# Mutating a nanobody against an Alistipes helix-turn-helix protein

The target is a helix-turn-helix domain-containing protein from Alistipes, or possibly one domain of it.

Target sequence: MNKKDQVNALISYFSNGNKTAFASKLGLKPQSISNWITRNTFDADLIFSKCEGVSAEWLLTGEGDMLINKTEAQREDSVTERSHIQELTQIIQNQAKVLLEQQRFINTHFPKAMREQISTPPLLDVEKSPDIEHIKD

The site combines a helical face (D5, N8, A9, S12, Y13) with loop residues around M1, N16 and E63 to N69. The binder is a nanobody, which presents three variable loops, CDR1 to CDR3, on a conserved framework.

Starting binder: QVQLVETGGGLVQAGGSLRLSCATSGFTFSESLLGWYRQAPGKERELVASINSNGNAMYADSVKGRFTISRDNAKNTISLEMNSLKPDDTAVYYCNILASRSSANRNWGQGTQVTVSS

Numbering is sequential along each chain, with no antibody scheme, and all mutations are in the binder. Every structure, and every verdict on whether binding rises, falls or holds, is computed rather than measured. Each step is compared with the current lead, initially the starting binder.

## Step 1

Q: How does A99I+R101Q+R106K affect predicted affinity?

A: It drops sharply. In the lead's CDR3, A99 nestles against the target's Y13, M66 and L67, R101 hydrogen-bonds to Y13, and R106 forms a salt bridge with D65. Isoleucine may crowd the first spot, but the variant cannot be placed reliably and no mutation can be singled out.

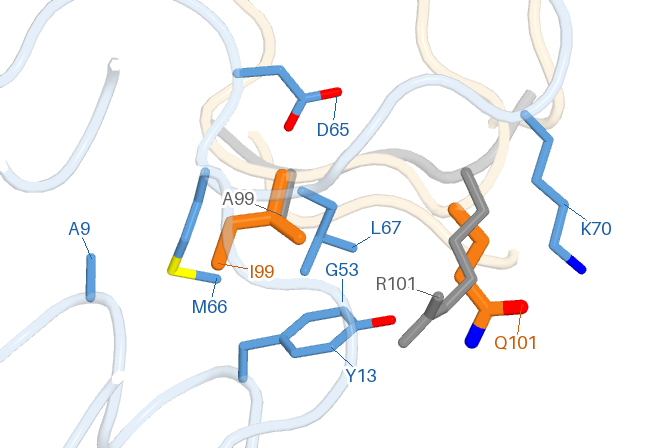
A99I and R101Q overlaid on the lead's pose near target Y13, M66 and L67, with old side chains gray, new ones orange and target residues blue. These views use one predicted model apiece and draw its polar contacts as dashes; the text goes by what most predictions agree on, which may be fewer bonds.

## Step 2

Q: What does L98I+S103V do to complex formation?

A: Complex formation is predicted to be strongly disfavoured. Both CDR3 residues make backbone hydrogen bonds, L98 to the target's M66 and S103 to N69. Side chains that branch near the backbone might disturb these, though no dependable pose shows it.

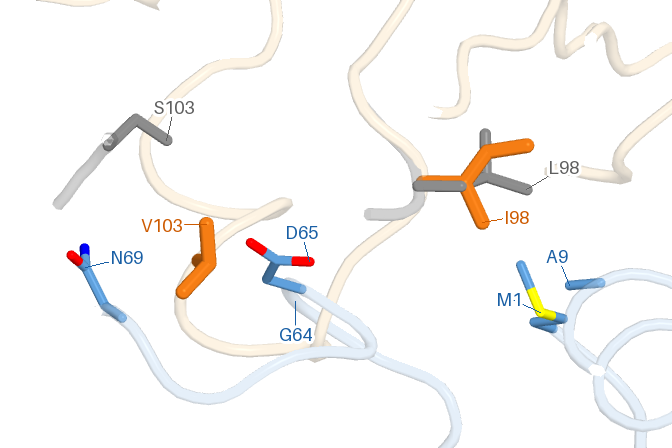
L98I and S103V overlaid on the lead's pose near target M1, D65 and N69.

## Step 3

Q: Is N52H+A99V a gain or a loss for binding, in your view?

A: Seemingly a loss, by prediction. N52 in CDR2 hydrogen-bonds to the target's N16 and S12 backbone. Histidine may fit those partners poorly, or valine may crowd position 99; the uncertain pose cannot say.

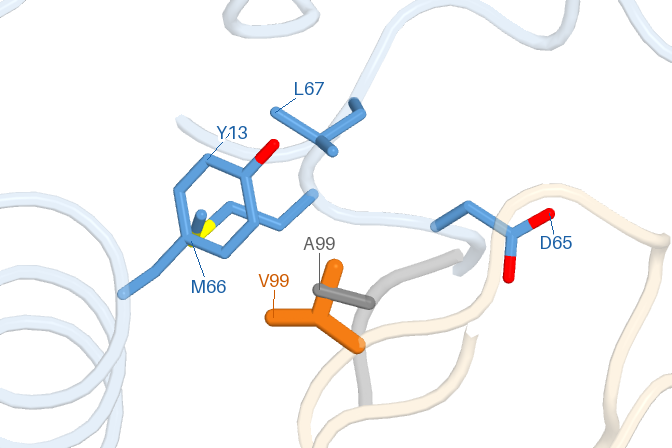
A99V near target Y13, M66 and L67.

## Step 4

Q: I need a binder at least as good as the current lead. Does L33Y+A99M+R101I clear that bar?

A: No, it is predicted to fall far short. L33 in CDR1 rests on the target's A9, S12 and Y13. Enlarging both it and A99 could overfill the space around Y13, although no trustworthy pose emerges.

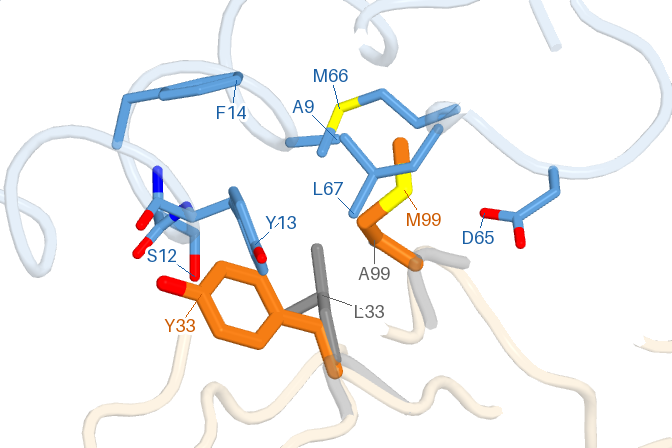
A99M and L33Y overlaid on the lead's pose near target A9, Y13 and M66.

## Step 5

Q: Does N52P retain less affinity than the current lead?

A: Yes, it is expected to retain less, and its placement is uncertain. Proline cannot replace asparagine's hydrogen bonds to the target's S12 and N16, and it may also bend CDR2.

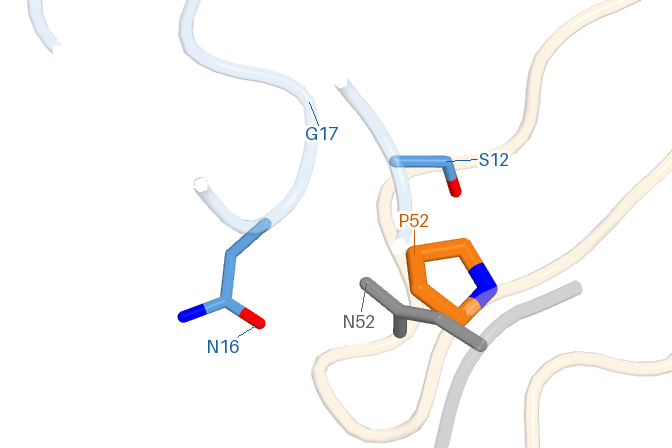
N52P near target S12, N16 and G17.

## Step 6

Q: Does L98G weaken or strengthen the binder's grip?

A: It weakens the modelled grip and leaves no reliable pose. Glycine removes the side chain lying against the target's M1, and its flexibility may loosen the backbone pairing with M66.

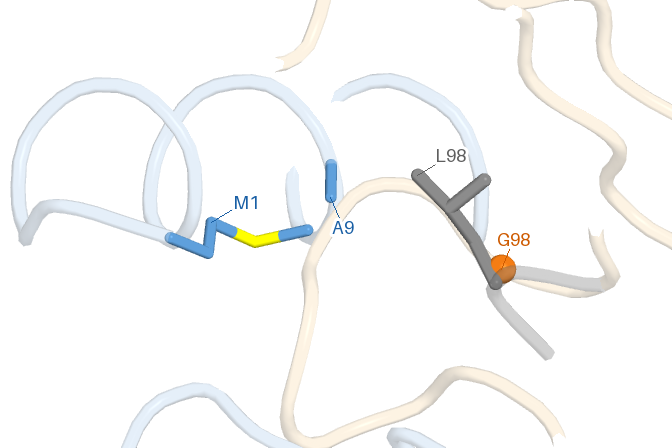
L98G near target M1 and A9.

## Step 7

Q: What is the effect of N54G on affinity?

A: Predicted affinity decreases. N54 in CDR2 touches and hydrogen-bonds to the target's N16. The new pose is uncertain, but losing that amide is a plausible cause.

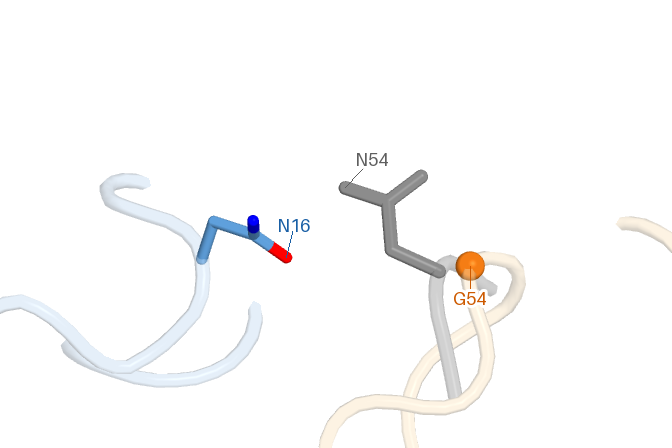
N54G beside target N16.

## Step 8

Q: How does N52S+L98Y+S100F affect complex formation?

A: It is predicted to be heavily disfavoured, with no credible pose. Serine shortens the binder's reach toward the target's N16. Two rings also enter CDR3 where its backbone bonds to the target's M66 and D65, and may not fit.

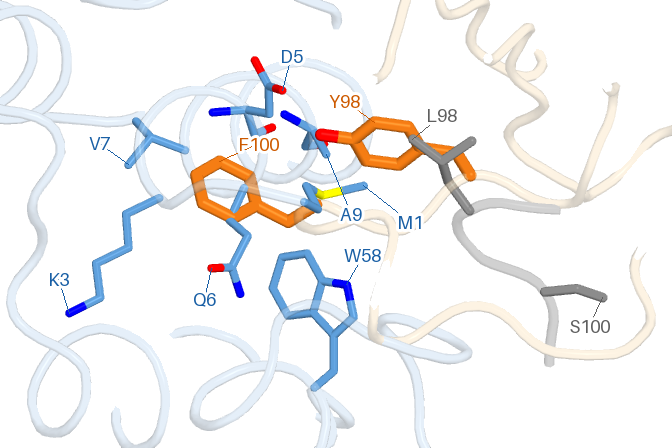
L98Y and S100F overlaid on the lead's pose near target M1, D5 and A9.

## Step 9

Q: Would you call L98G+R101K a gain or a loss?

A: A large predicted loss. L98G alone costs less, so lysine probably adds to the damage despite keeping arginine's charge. Without a dependable pose, the reason is unclear.

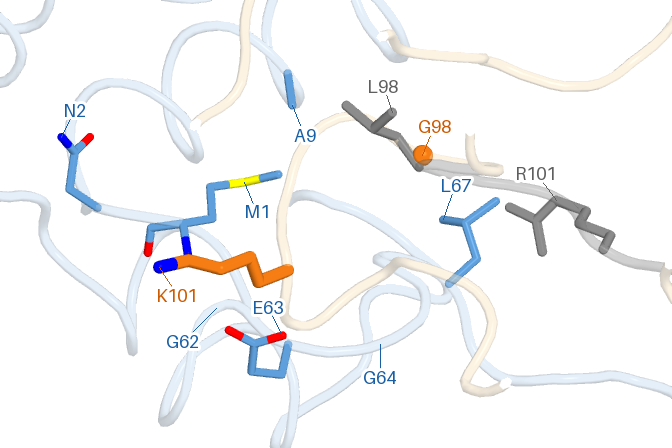
R101K and L98G overlaid on the lead's pose near target M1, G64 and L67.

## Step 10

Q: Is M58G+R101H+A104Q at least as good as the current lead?

A: No, it falls short in the prediction and cannot be placed with confidence. Glycine strips away CDR2's packing against the target's N8 and S12, which may matter. R101 is also replaced, while A104 only grazes the target's N69 in the lead.

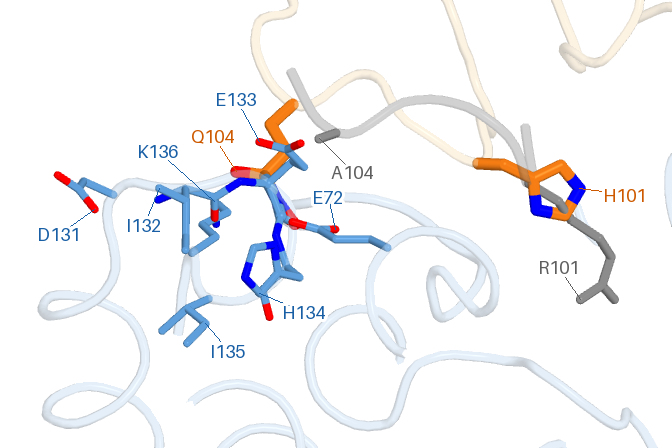
R101H and A104Q with target E72 and D131 to K136.

## Step 11

Q: Does L33M+N56F+R101I hold less affinity than the current lead?

A: No, it is predicted to hold much more, and becomes the current lead. M33 keeps leucine's contacts with the target's A9, S12 and Y13. In CDR2, F56 covers the target's G17 as well as N16; a flat ring can lie close against glycine.

I101 gives up the hydrogen bond to Y13 and pairs backbones with the target's K70, while the binder's R106 gains a salt bridge to E57. Credit cannot be divided, but R101I is evidently not enough by itself to sink a design, as step 4 might have suggested.

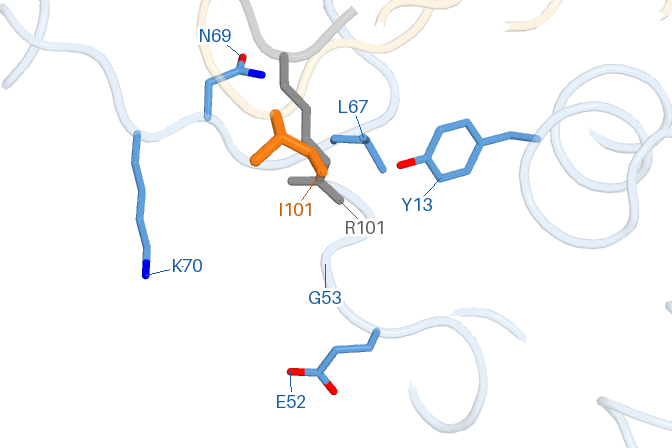
R101I near target Y13, L67 and K70.

## Step 12

Q: Does N52K+S102P loosen or tighten the grip?

A: It tightens the modelled grip, and both mutations are carried forward. K52 keeps a hydrogen bond to the target's N16, moves its other bond from the S12 backbone to that of Y13, and lies against Y13. Lysine's long stem and charged tip suit this double role. P102 hardly meets the target but might stiffen CDR3, so either mutation could help.

Elsewhere, the binder's L47 and S100 gain hydrogen bonds to D5 and D65, and I101 settles against L67. The M33 contact with S12 and the E57 salt bridge disappear.

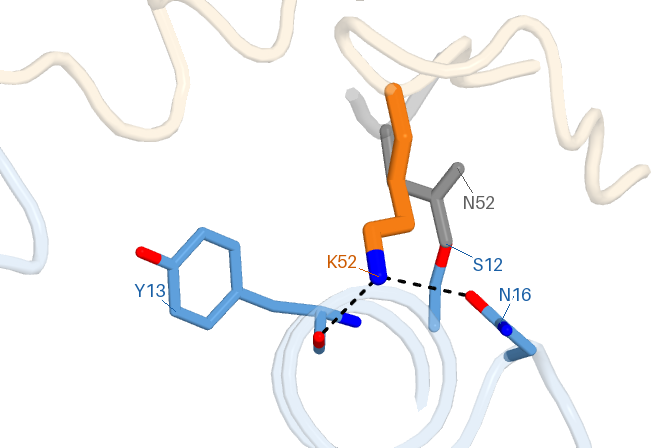
N52K near target S12, Y13 and N16.

## Step 13

Q: How does affinity respond to M33F+A99M+A104Y?

A: Predicted affinity falls steeply, with no reliable pose. As in step 4, bulkier residues at 33 and 99 may crowd the target's Y13. Tyrosine could also upset the backbone hydrogen bond that A104 now makes to the target's D65.

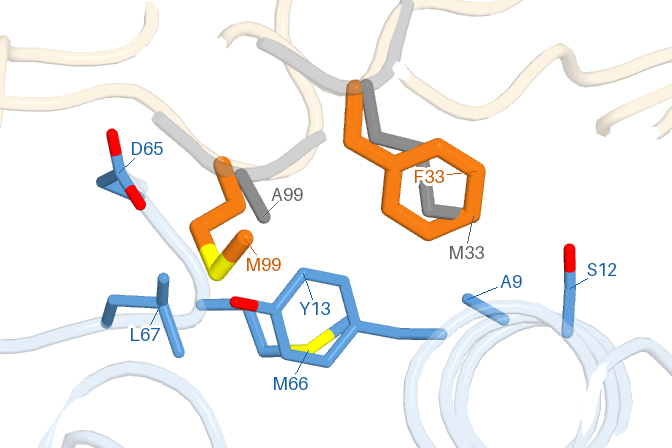
A99M and M33F overlaid on the lead's pose near target A9, Y13 and M66.

## Step 14

Q: What is the outcome of M33L for complex formation?

A: It is predicted to be disfavoured. The restored leucine touches the target's S12 and Y13 but not A9. The binder's L98 also loses contact with M1, though its S50 gains a hydrogen bond to S12. Unbranched, flexible methionine seems to fit this lead better.

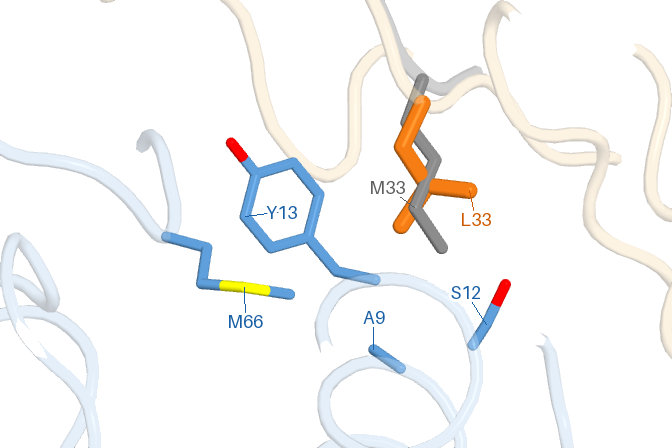
M33L near target A9, S12 and Y13.

## Step 15

Q: Does S50D+A99P+I101L strike you as a gain or a loss?

A: A heavy predicted loss, without a credible pose. Aspartate puts a charge in CDR2 where serine only brushes the target's S12. Proline may distort CDR3, and leucine reshapes the contact with the target's L67. Any of these could be responsible.

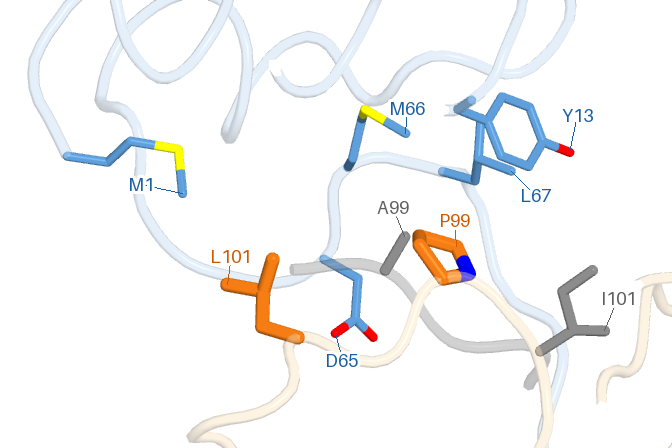
A99P and I101L near target Y13, M66 and L67.

## Step 16

Q: Does M58F at least match the current lead?

A: Yes, it is predicted to surpass it and takes over as lead. M58 touches the target's N8, S12 and G17, whereas F58 touches only N8, and the binder's N54 regains its hydrogen bond to N16. The rigid ring may help seat CDR2, but the contacts alone do not explain the gain.

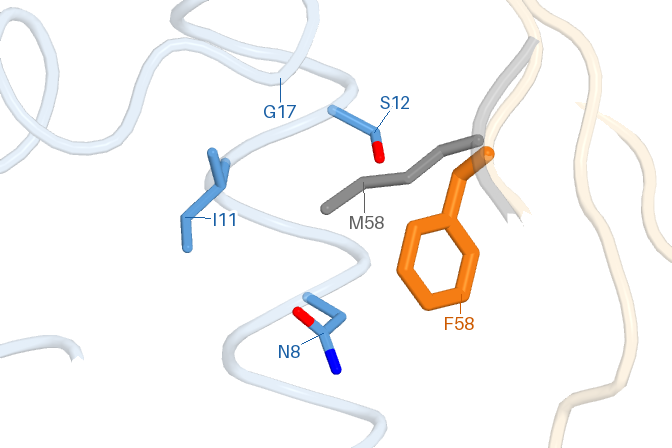
M58F near target N8, S12 and G17.

## Step 17

Q: Does S100R+A104T+N105R keep less affinity than the current lead?

A: Yes, far less by prediction, and its pose is unresolved. S100 and A104 hydrogen-bond to the target's D65, and N105 lies against G64. Although arginine complements aspartate's charge, these larger residues may disrupt a close fit.

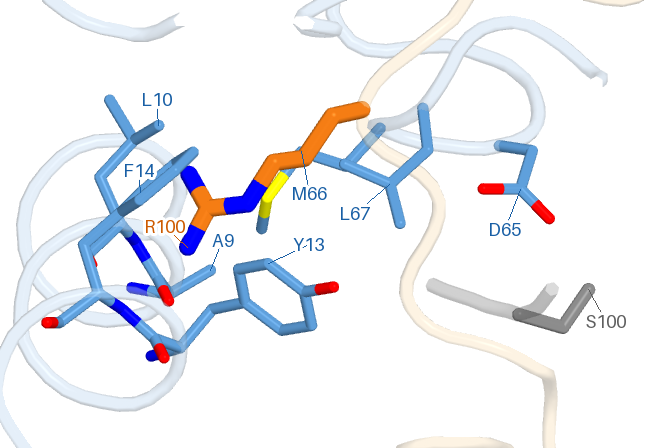
S100R overlaid on the lead's pose near target Y13, D65 and M66.

## What this target wants from a binder

The best design comes from step 16 and carries L33M+N52K+N56F+M58F+R101I+S102P. It is predicted to bind far better than the starting binder, with a confidently modelled interface.

Final binder: QVQLVETGGGLVQAGGSLRLSCATSGFTFSESMLGWYRQAPGKERELVASIKSNGFAFYADSVKGRFTISRDNAKNTISLEMNSLKPDDTAVYYCNILASIPSANRNWGQGTQVTVSS

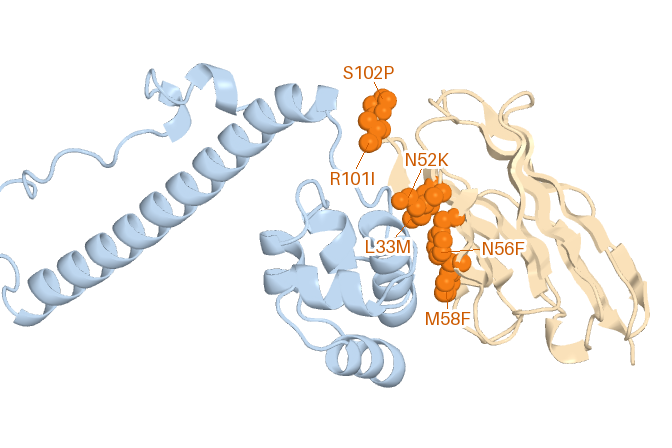
The whole final complex, with the target pale blue, the binder pale orange and side chains that differ from the start as orange spheres.

Along the target's helix and neighbouring loop, the predictions favor methionine at binder position 33 against A9 and Y13, hydrogen-bonding side chains at 52 and 54 facing N16, and aromatic rings at 56 and 58. Single mutations support M33, N54 and F58, while K52, F56, I101 and P102 arrive only in combinations. Framework residues Y37 and L47 add contacts with the target's M1 and D5.

Along the target's G64 to N69, they favor a close-fitting CDR3: leucine at 98 against M1 and paired with M66, alanine at 99, serine at 100 bonded to D65, and isoleucine at 101 against L67.

They argue against proline at 52 and glycine at 54 or 98. Rings at 33 and larger residues at 99, 100 or 104 also look best avoided, although those appear only alongside other mutations.